# Editing a minibinder against Dscam2

The target is Down syndrome cell adhesion molecule-like protein Dscam2 from Chelicerata, possibly a single domain of it.

Target sequence: MFFCDYSIFLNLIILWKFYSIDSAVAPKIKPFYFSKSIHEGQREQVICSAITGDLPLTFMWKKDGVAFENFHDITLVSNELFSVLVIVSIKAENVGNYTCILKNAFGTDTYTASLVMKGNQK

Starting binder: EKLKEEEIDALRDAINRLIDQLNSGEVDEDDEDHIRYLIYQIEQMIRDNYGGYPDFRYALRAAA

Folding the sequences together gives this model.
Amino acid sequence: MFFCDYSIFLNLIILWKFYSIDSAVAPKIKPFYFSKSIHEGQREQVICSAITGDLPLTFMWKKDGVAFENFHDITLVSNELFSVLVIVSIKAENVGNYTCILKNAFGTDTYTASLVMKGNQK
Amino acid sequence: EKLKEEEIDALRDAINRLIDQLNSGEVDEDDEDHIRYLIYQIEQMIRDNYGGYPDFRYALRAAA
């Protein structure tokens, strides 16, 4: 009949792109994890980022359910695409659950990683 | 607007850790693409801080 396979393929690619734009995608956080064996004084960091989600993205962090932007020993570096959380020197007070909250105009996603510290001195 | 020294250090460390992940051989193909995307975006944030001057180029190499 016609070059249906090629034309259908191009239309599917074009529709896929338009559908993604038109569907307005809520954010989805890429899972992140703290190191398994953390010792006091160790430098540690994680990055919160999105697998999917329309820009602009807004990042927030909570520790044990409490929102923070500045902890005296935690550095946050963020833009519209990612947020880096750094603990320069881990102390016992840093142990706990860290939640990244990622939001855009179409929804919110949350992801929680646990920072645990070994109970012995290695 | 301008990043503090400690923020630049955090971005450098993030790039280096991501490069180490790529070099580990333990990351699947989808995660590799995401890691390369993050490296590129972090590099751009650093470059923008210096008005586009490549003062961070030593740490941008994959072999770092």
């Amino acid at each position: 009949m016609f070059f249906c396979d090629y034309s259908i393929f191009l239309n599917l690619i074009i529709l896929w792109k338009f559908y993604s734009i038109d569907s307005a995608v809520a954010p989805k956080i890429k899972p992140f994890y703290f190191s398994k064996s953390i010792h006091e004084g160790q430098r540690e960091q994680v990055i919160c980022s999105a697998i999917t989600g329309d820009l602009p993205l807004t990042f927030m962090w909570k520790k044990d359910g409490v929102a923070f932007e500045n902890f005296h020993d935690i550095t946050l570096v963020s833009n519209e695409l990612f947020s880096v959380l750094v603990i320069v020197s881990i102390k016992a007070e840093n142990v706990g659950n860290y939640t990244c909250i990622l939001k855009n105009a179409f929804g919110t996603d949350t992801y929680t990683a646990s920072l645990v510290m070994k109970g012995n001195q290695k | 607007e301008k990043l503090k020294e400690e923020e630049i250090d955090a971005l450098r460390d993030a790039i280096n850790r991501l490069i180490d992940q790529l070099n580990s051989g333990e990351v699947d193909e989808d995660d590799e693409d995401h890691i390369r995307y993050l490296i590129y975006q972090i590099e751009q944030m650093i470059r923008d801080n210096y008005g586009g001057y490549p003062d961070f180029r030593y740490a941008l190499r994959a072999a770092a």

All structures and binding outcomes here are computed predictions, not measurements.

## Trial 1: R17→W, L18→N, I42→L

Q: On the binder's first helix, R17 forms a salt bridge with target E44, and L18 touches target I47. On its second, I42 meets target F82. How do tryptophan, asparagine and leucine fare instead?

A: The variant ranks far worse, with no reliable placement on the target. Losing both a charge pair and a nonpolar contact may be responsible.

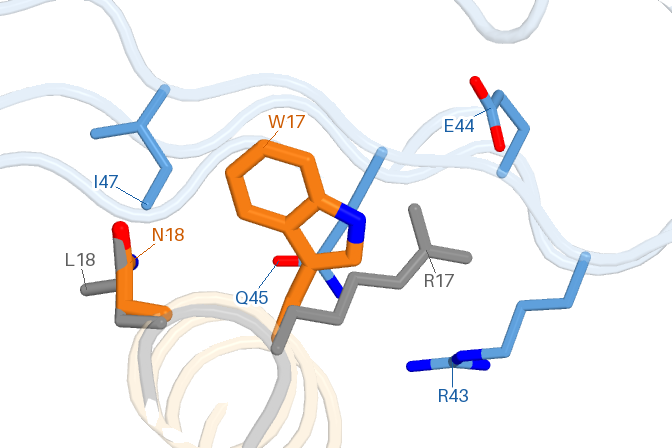
R17→W and L18→N near target E44 and I47, with old side chains gray, new ones orange and target residues blue. Throughout, dashed lines are the polar contacts of just the one model drawn; the discussion ignores those that don't recur across predictions.

## Trial 2: E7→M, Y37→D, Q41→L

Q: Binder E7 rests against target V77, Y37 grazes target L81, and Q41 meets target L81 and F82. What follows from these edits?

A: A large predicted loss. M7 adds target T75 and V86, but the binder shifts and its A14 loses a backbone hydrogen bond to target Q45. The rearrangement may outweigh the added packing.

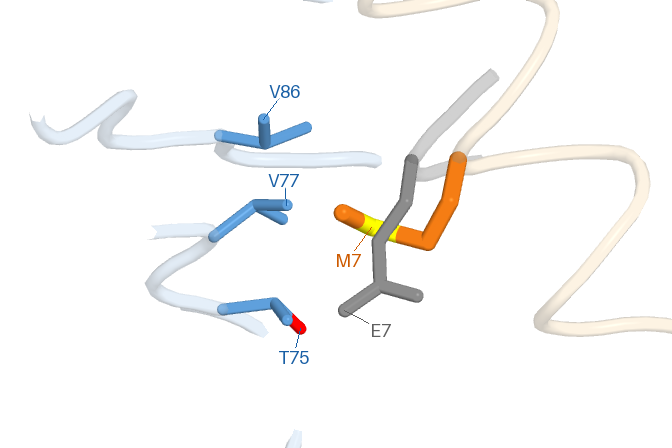
E7→M with target T75, V77 and V86.

## Trial 3: E6→F, Y37→D

Q: Binder E6 only brushes target T75, as Y37 does target L81. How do phenylalanine and aspartate compare?

A: This ranks better, and both edits are kept. F6 lies against target T75, V86 and V88, while D37 makes no lasting contact. Covering that largely nonpolar patch probably helps, though neither edit is tested alone.

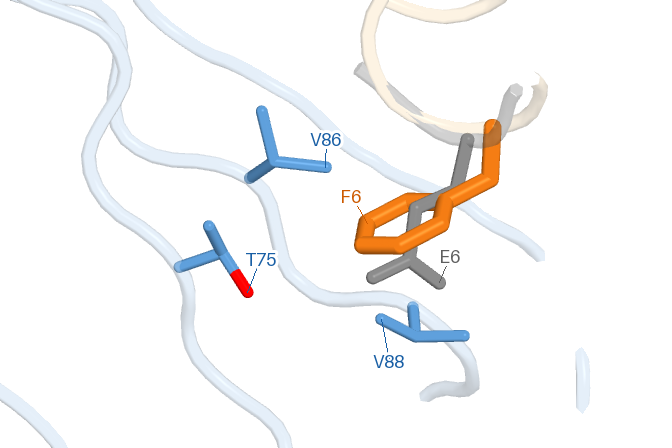
E6→F with target T75, V86 and V88.

## Trial 4: F6→Y, E7→M, M45→F

Q: Binder F6 covers that patch, E7 touches target T75 and V77, and M45 meets target V77, N79 and F82. What happens when all three change?

A: The ranking is far worse, and no convincing complex emerges. Tyrosine's hydroxyl might suit the valines poorly, but the cause is unresolved.

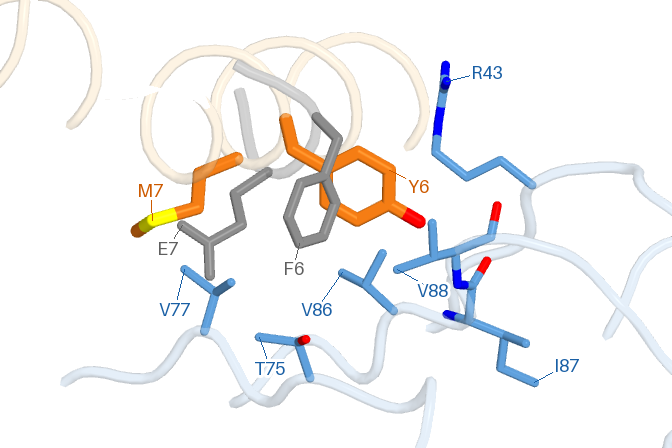
F6→Y and E7→M with target T75, V77, V86 and V88.

## Trial 5: R17→H, M45→R

Q: Binder R17 bonds with target S35, E44 and the Q45 backbone, while M45 spans target V77, N79 and F82. What do histidine and arginine bring?

A: A predicted loss. H17 merely touches target Q45, and R45 retains only target F82. Histidine probably lacks the reach and charge for those bonds, while arginine may be too polar for methionine's place.

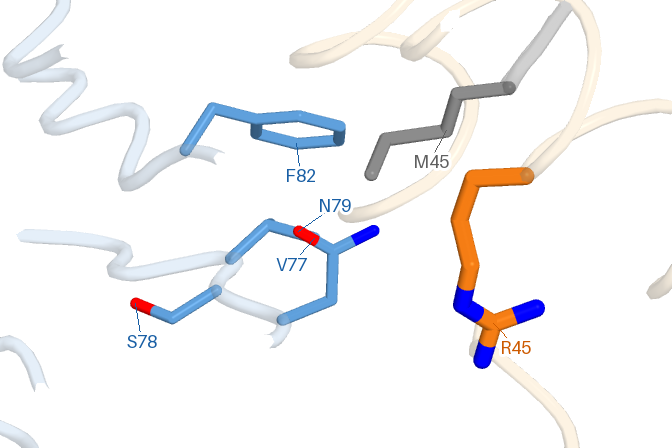
M45→R with target V77, N79 and F82.

## Trial 6: D13→E, L38→P, I42→T

Q: Binder D13 pairs with target R43, L38 sits against target I47, S49 and F82, and I42 also meets that F82. Where does this combination rank?

A: Far worse, without a dependable binding mode. Proline lacks a backbone amide hydrogen and may disrupt the second helix.

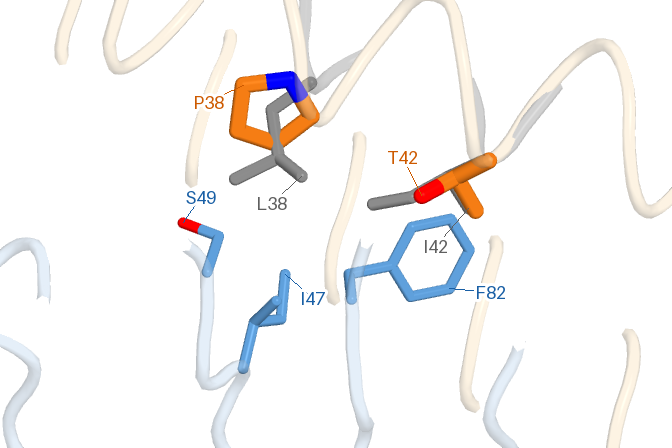
L38→P and I42→T with target I47, S49 and F82.

## Trial 7: L11→A, A14→V, M45→F

Q: Binder L11 touches target V77 and V84, A14 meets target I47, and M45 adjoins target F82. What if the first shrinks and the others grow?

A: The predicted loss is large, and the binder's position is uncertain. Alanine may leave a gap over the target's valines.

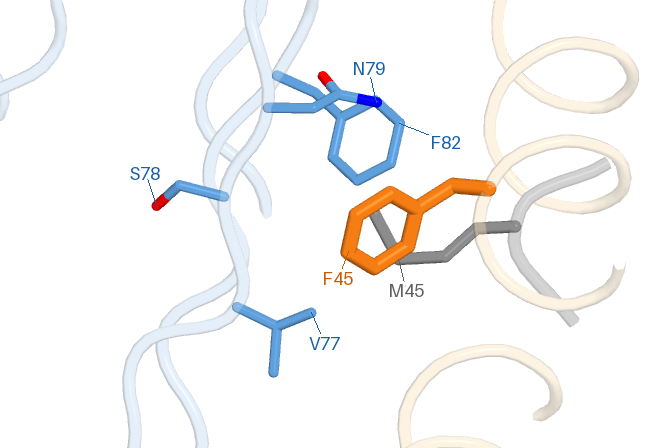
M45→F with target V77, N79 and F82.

## Trial 8: E7→A, L38→R

Q: Binder E7 contacts target T75 and V77, and L38 covers target I47, S49 and F82. How do alanine and arginine do?

A: They rank far worse, yielding no trustworthy complex. Burying a charge between target I47 and F82 is plausibly costly.

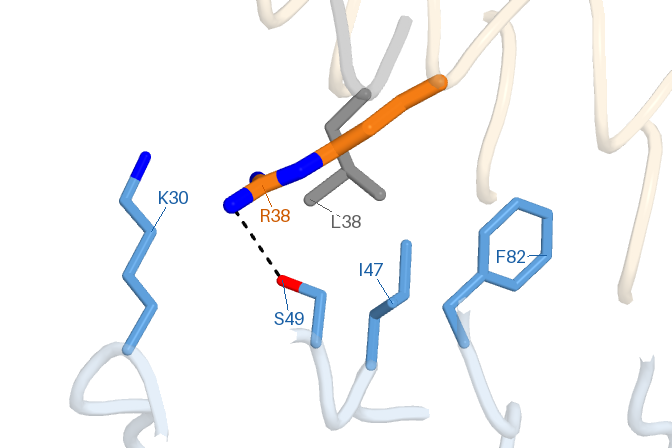
L38→R with target K30, I47, S49 and F82.

## Trial 9: L3→F, D13→E, L38→F

Q: Binder loop residue L3 skims target V77, D13 pairs with target R43, and L38 meets target I47, S49 and F82. What does enlarging all three do?

A: It brings a large predicted loss, with no clear docking arrangement. A ring at position 38 might crowd the interface.

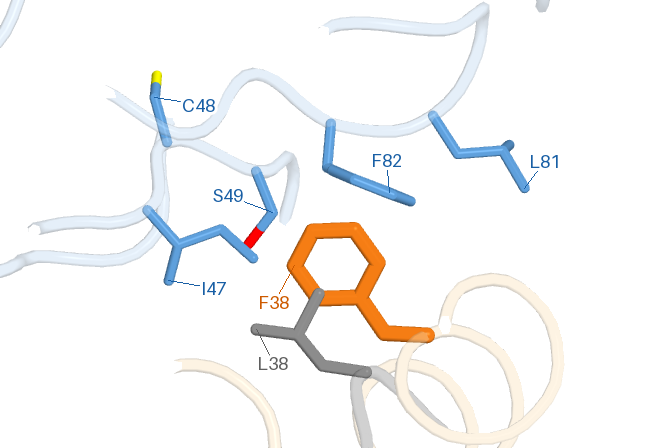
L38→F with target I47, S49 and F82.

## Trial 10: F6→W, D9→E, L11→K

Q: Binder F6 covers target T75, V86 and V88, D9 grazes target R43, and L11 meets target V77 and V84. How do these first-helix edits fare?

A: The design ranks far worse and cannot be placed reliably. Lysine's charge beside the valines is one suspect, and tryptophan's bulk another.

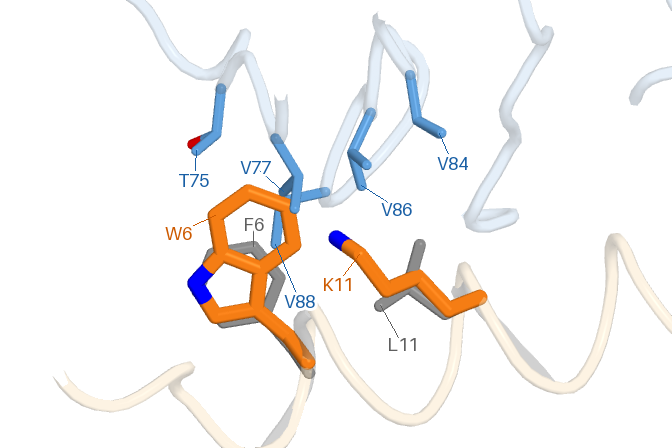
F6→W and L11→K with target V77, V84, V86 and V88.

## Trial 11: A10→Q, Q21→V, I42→M

Q: Binder A10 sits against target V86, Q21 brushes target K30, and I42 touches target F82. What comes of replacing them?

A: A large predicted loss, leaving the interface undefined. Glutamine may not fit where alanine lets the helix approach closely.

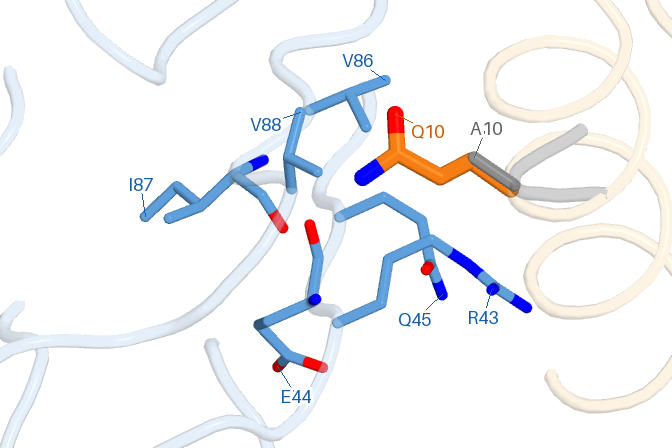
A10→Q with target R43, Q45 and V86.

## Trial 12: H34→F, L38→V

Q: Binder H34 touches target K30 and hydrogen-bonds to target S49, which L38 also contacts. How do phenylalanine and valine compare?

A: They rank far worse, with no credible bound arrangement. Phenylalanine's side chain cannot make that hydrogen bond, and valine may pack less fully than leucine.

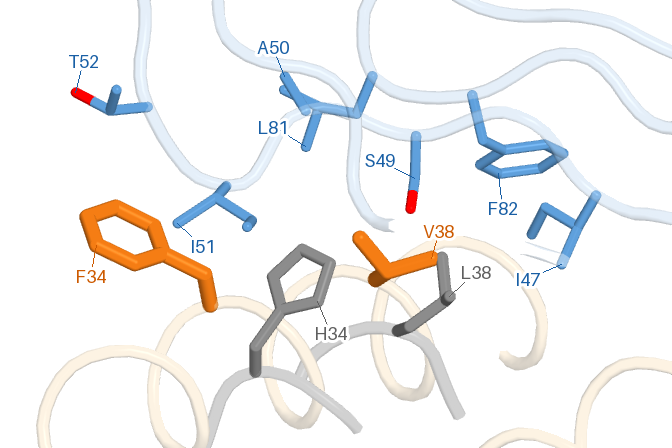
H34→F and L38→V with target I47, S49, I51 and F82.

## Trial 13: Q21→E, H34→Y, I42→V

Q: Binder Q21 lightly contacts target K30, H34 engages target K30 and S49, and I42 meets target F82. What do glutamate, tyrosine and valine bring?

A: A predicted gain, and all three carry forward. E21 forms a salt bridge with target K30. Y34 lies against target K30, A50 and I51 and hydrogen-bonds to target S49 and the A50 backbone, while V42 still reaches target F82. Together these seem to outweigh the contacts that binder A14 and L18 lose with target I47.

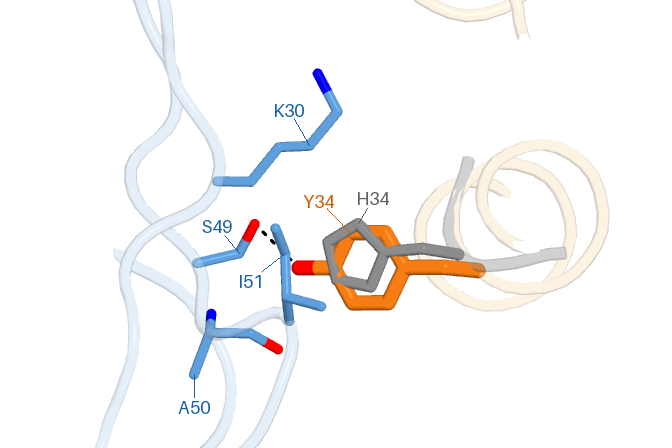
H34→Y with target K30, S49, A50 and I51.

## Trial 14: L3→V, E7→I, R17→A

Q: Binder E7 touches target V77, L3 grazes it, and R17 bonds with target S35, E44 and Q45. How does this variant compare with the best design so far?

A: It ranks far worse. I7 meets target T75 and V77, but V3 and A17 make no persistent contact. Losing arginine's polar network is the likeliest cost.

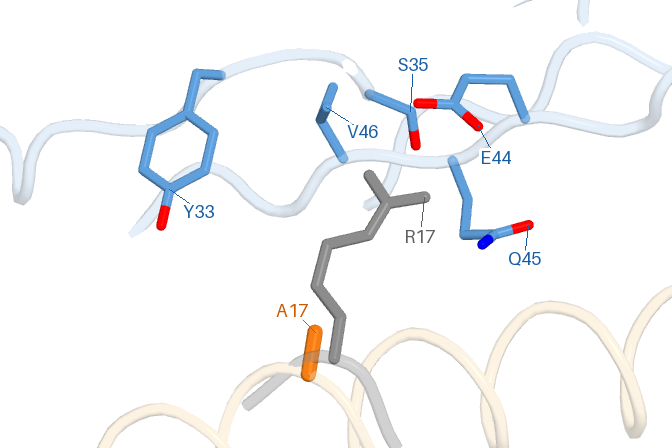
R17→A with target S35, E44 and Q45.

## Trial 15: F6→L, A10→E, E21→H

Q: Binder F6 and A10 share target V86, and E21 pairs with target K30. What is the effect of editing all three?

A: The predicted loss is large, with no settled placement. Crowding at position 10, a smaller side chain at 6 or a lost salt bridge could each contribute.

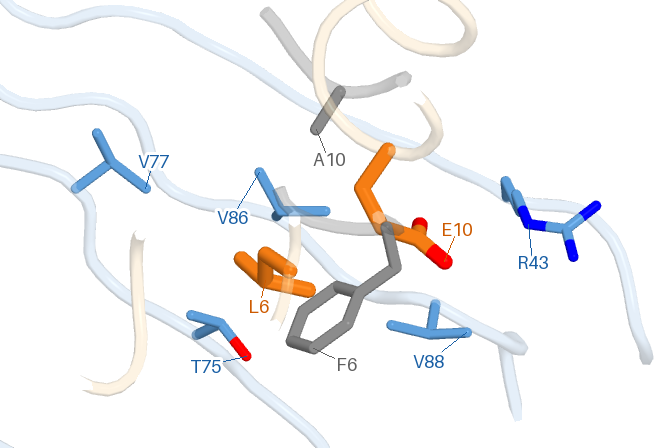
F6→L and A10→E with target R43, T75, V86 and V88.

## Trial 16: E5→K, A14→T, M45→F

Q: Binder E5 has no regular partner, A14 now just brushes target Q45, and M45 spans target V77, N79 and F82. Where does this set rank?

A: About the same, so it is not kept. K5 stays unengaged, T14 reaches target I47, and F45 keeps methionine's partners, while binder Q41 loses target F82. Phenylalanine at 45 thus appears tolerable here and need not explain the losses in trials 4 and 7.

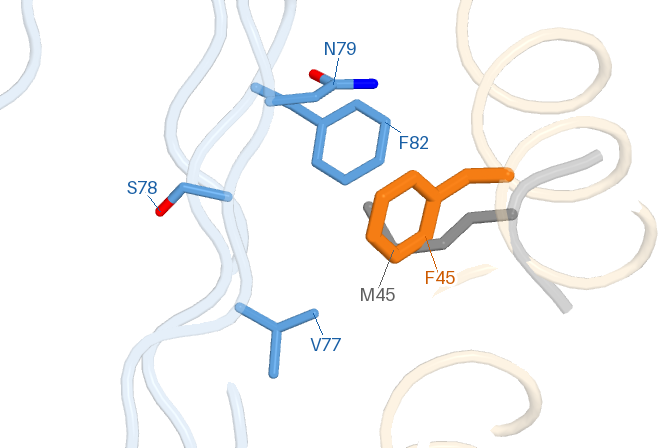
M45→F with target V77, N79 and F82.

## Trial 17: A14→V, D37→W, Y40→R

Q: Binder A14 skims target Q45, while D37 and Y40 lack stable target contacts. How do valine, tryptophan and arginine fare?

A: The design ranks better, and all three edits stay. V14 fits against target Q45 and I47, W37 meets target L81, and R40 remains unengaged. Added nonpolar packing probably helps, though the credit cannot be divided. A14→V also appears in trial 7, so a losing combination need not condemn each member.

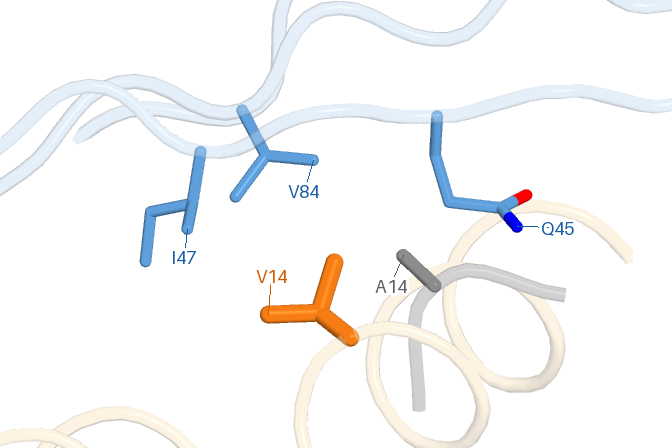
A14→V with target Q45, I47 and V84.

## What this target wants from a binder

Trial 17 gives the best design overall, ranking far better than the start with a confidently predicted interface. It carries E6→F, A14→V, Q21→E, H34→Y, Y37→W, Y40→R and I42→V.

Final binder: EKLKEFEIDALRDVINRLIDELNSGEVDEDDEDYIRWLIRQVEQMIRDNYGGYPDFRYALRAAA

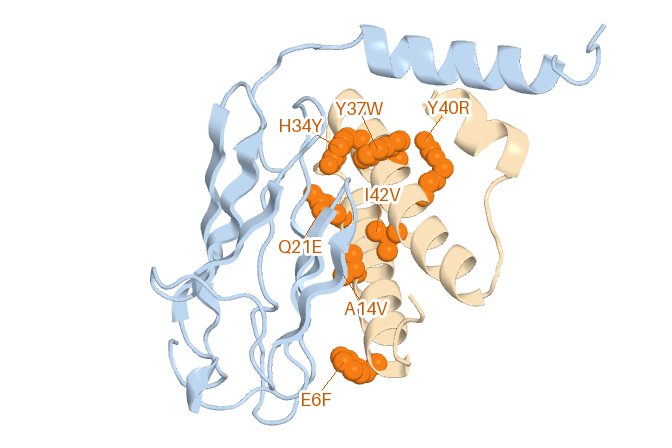
The final complex, with the target pale blue, the binder pale orange and side chains that differ from the start as orange spheres.

The predictions favor nonpolar cover for the target's exposed strands and adjoining loops. Binder F6, A10, L11 and V14 meet the target's valines and I47, while binder W37, L38, V42 and M45 gather around target L81 and F82.

They also favor matched polar partners: binder D13 for target R43, binder R17 for target E44, and binder E21 for target K30. Binder position 34 suits a ring that can also hydrogen-bond, as tyrosine does.

Because the edits come in groups, the cautions are inferences. In the binder, the predictions argue against replacing E7, R17 or L38, shrinking or charging L11, and putting a long polar side chain in place of A10.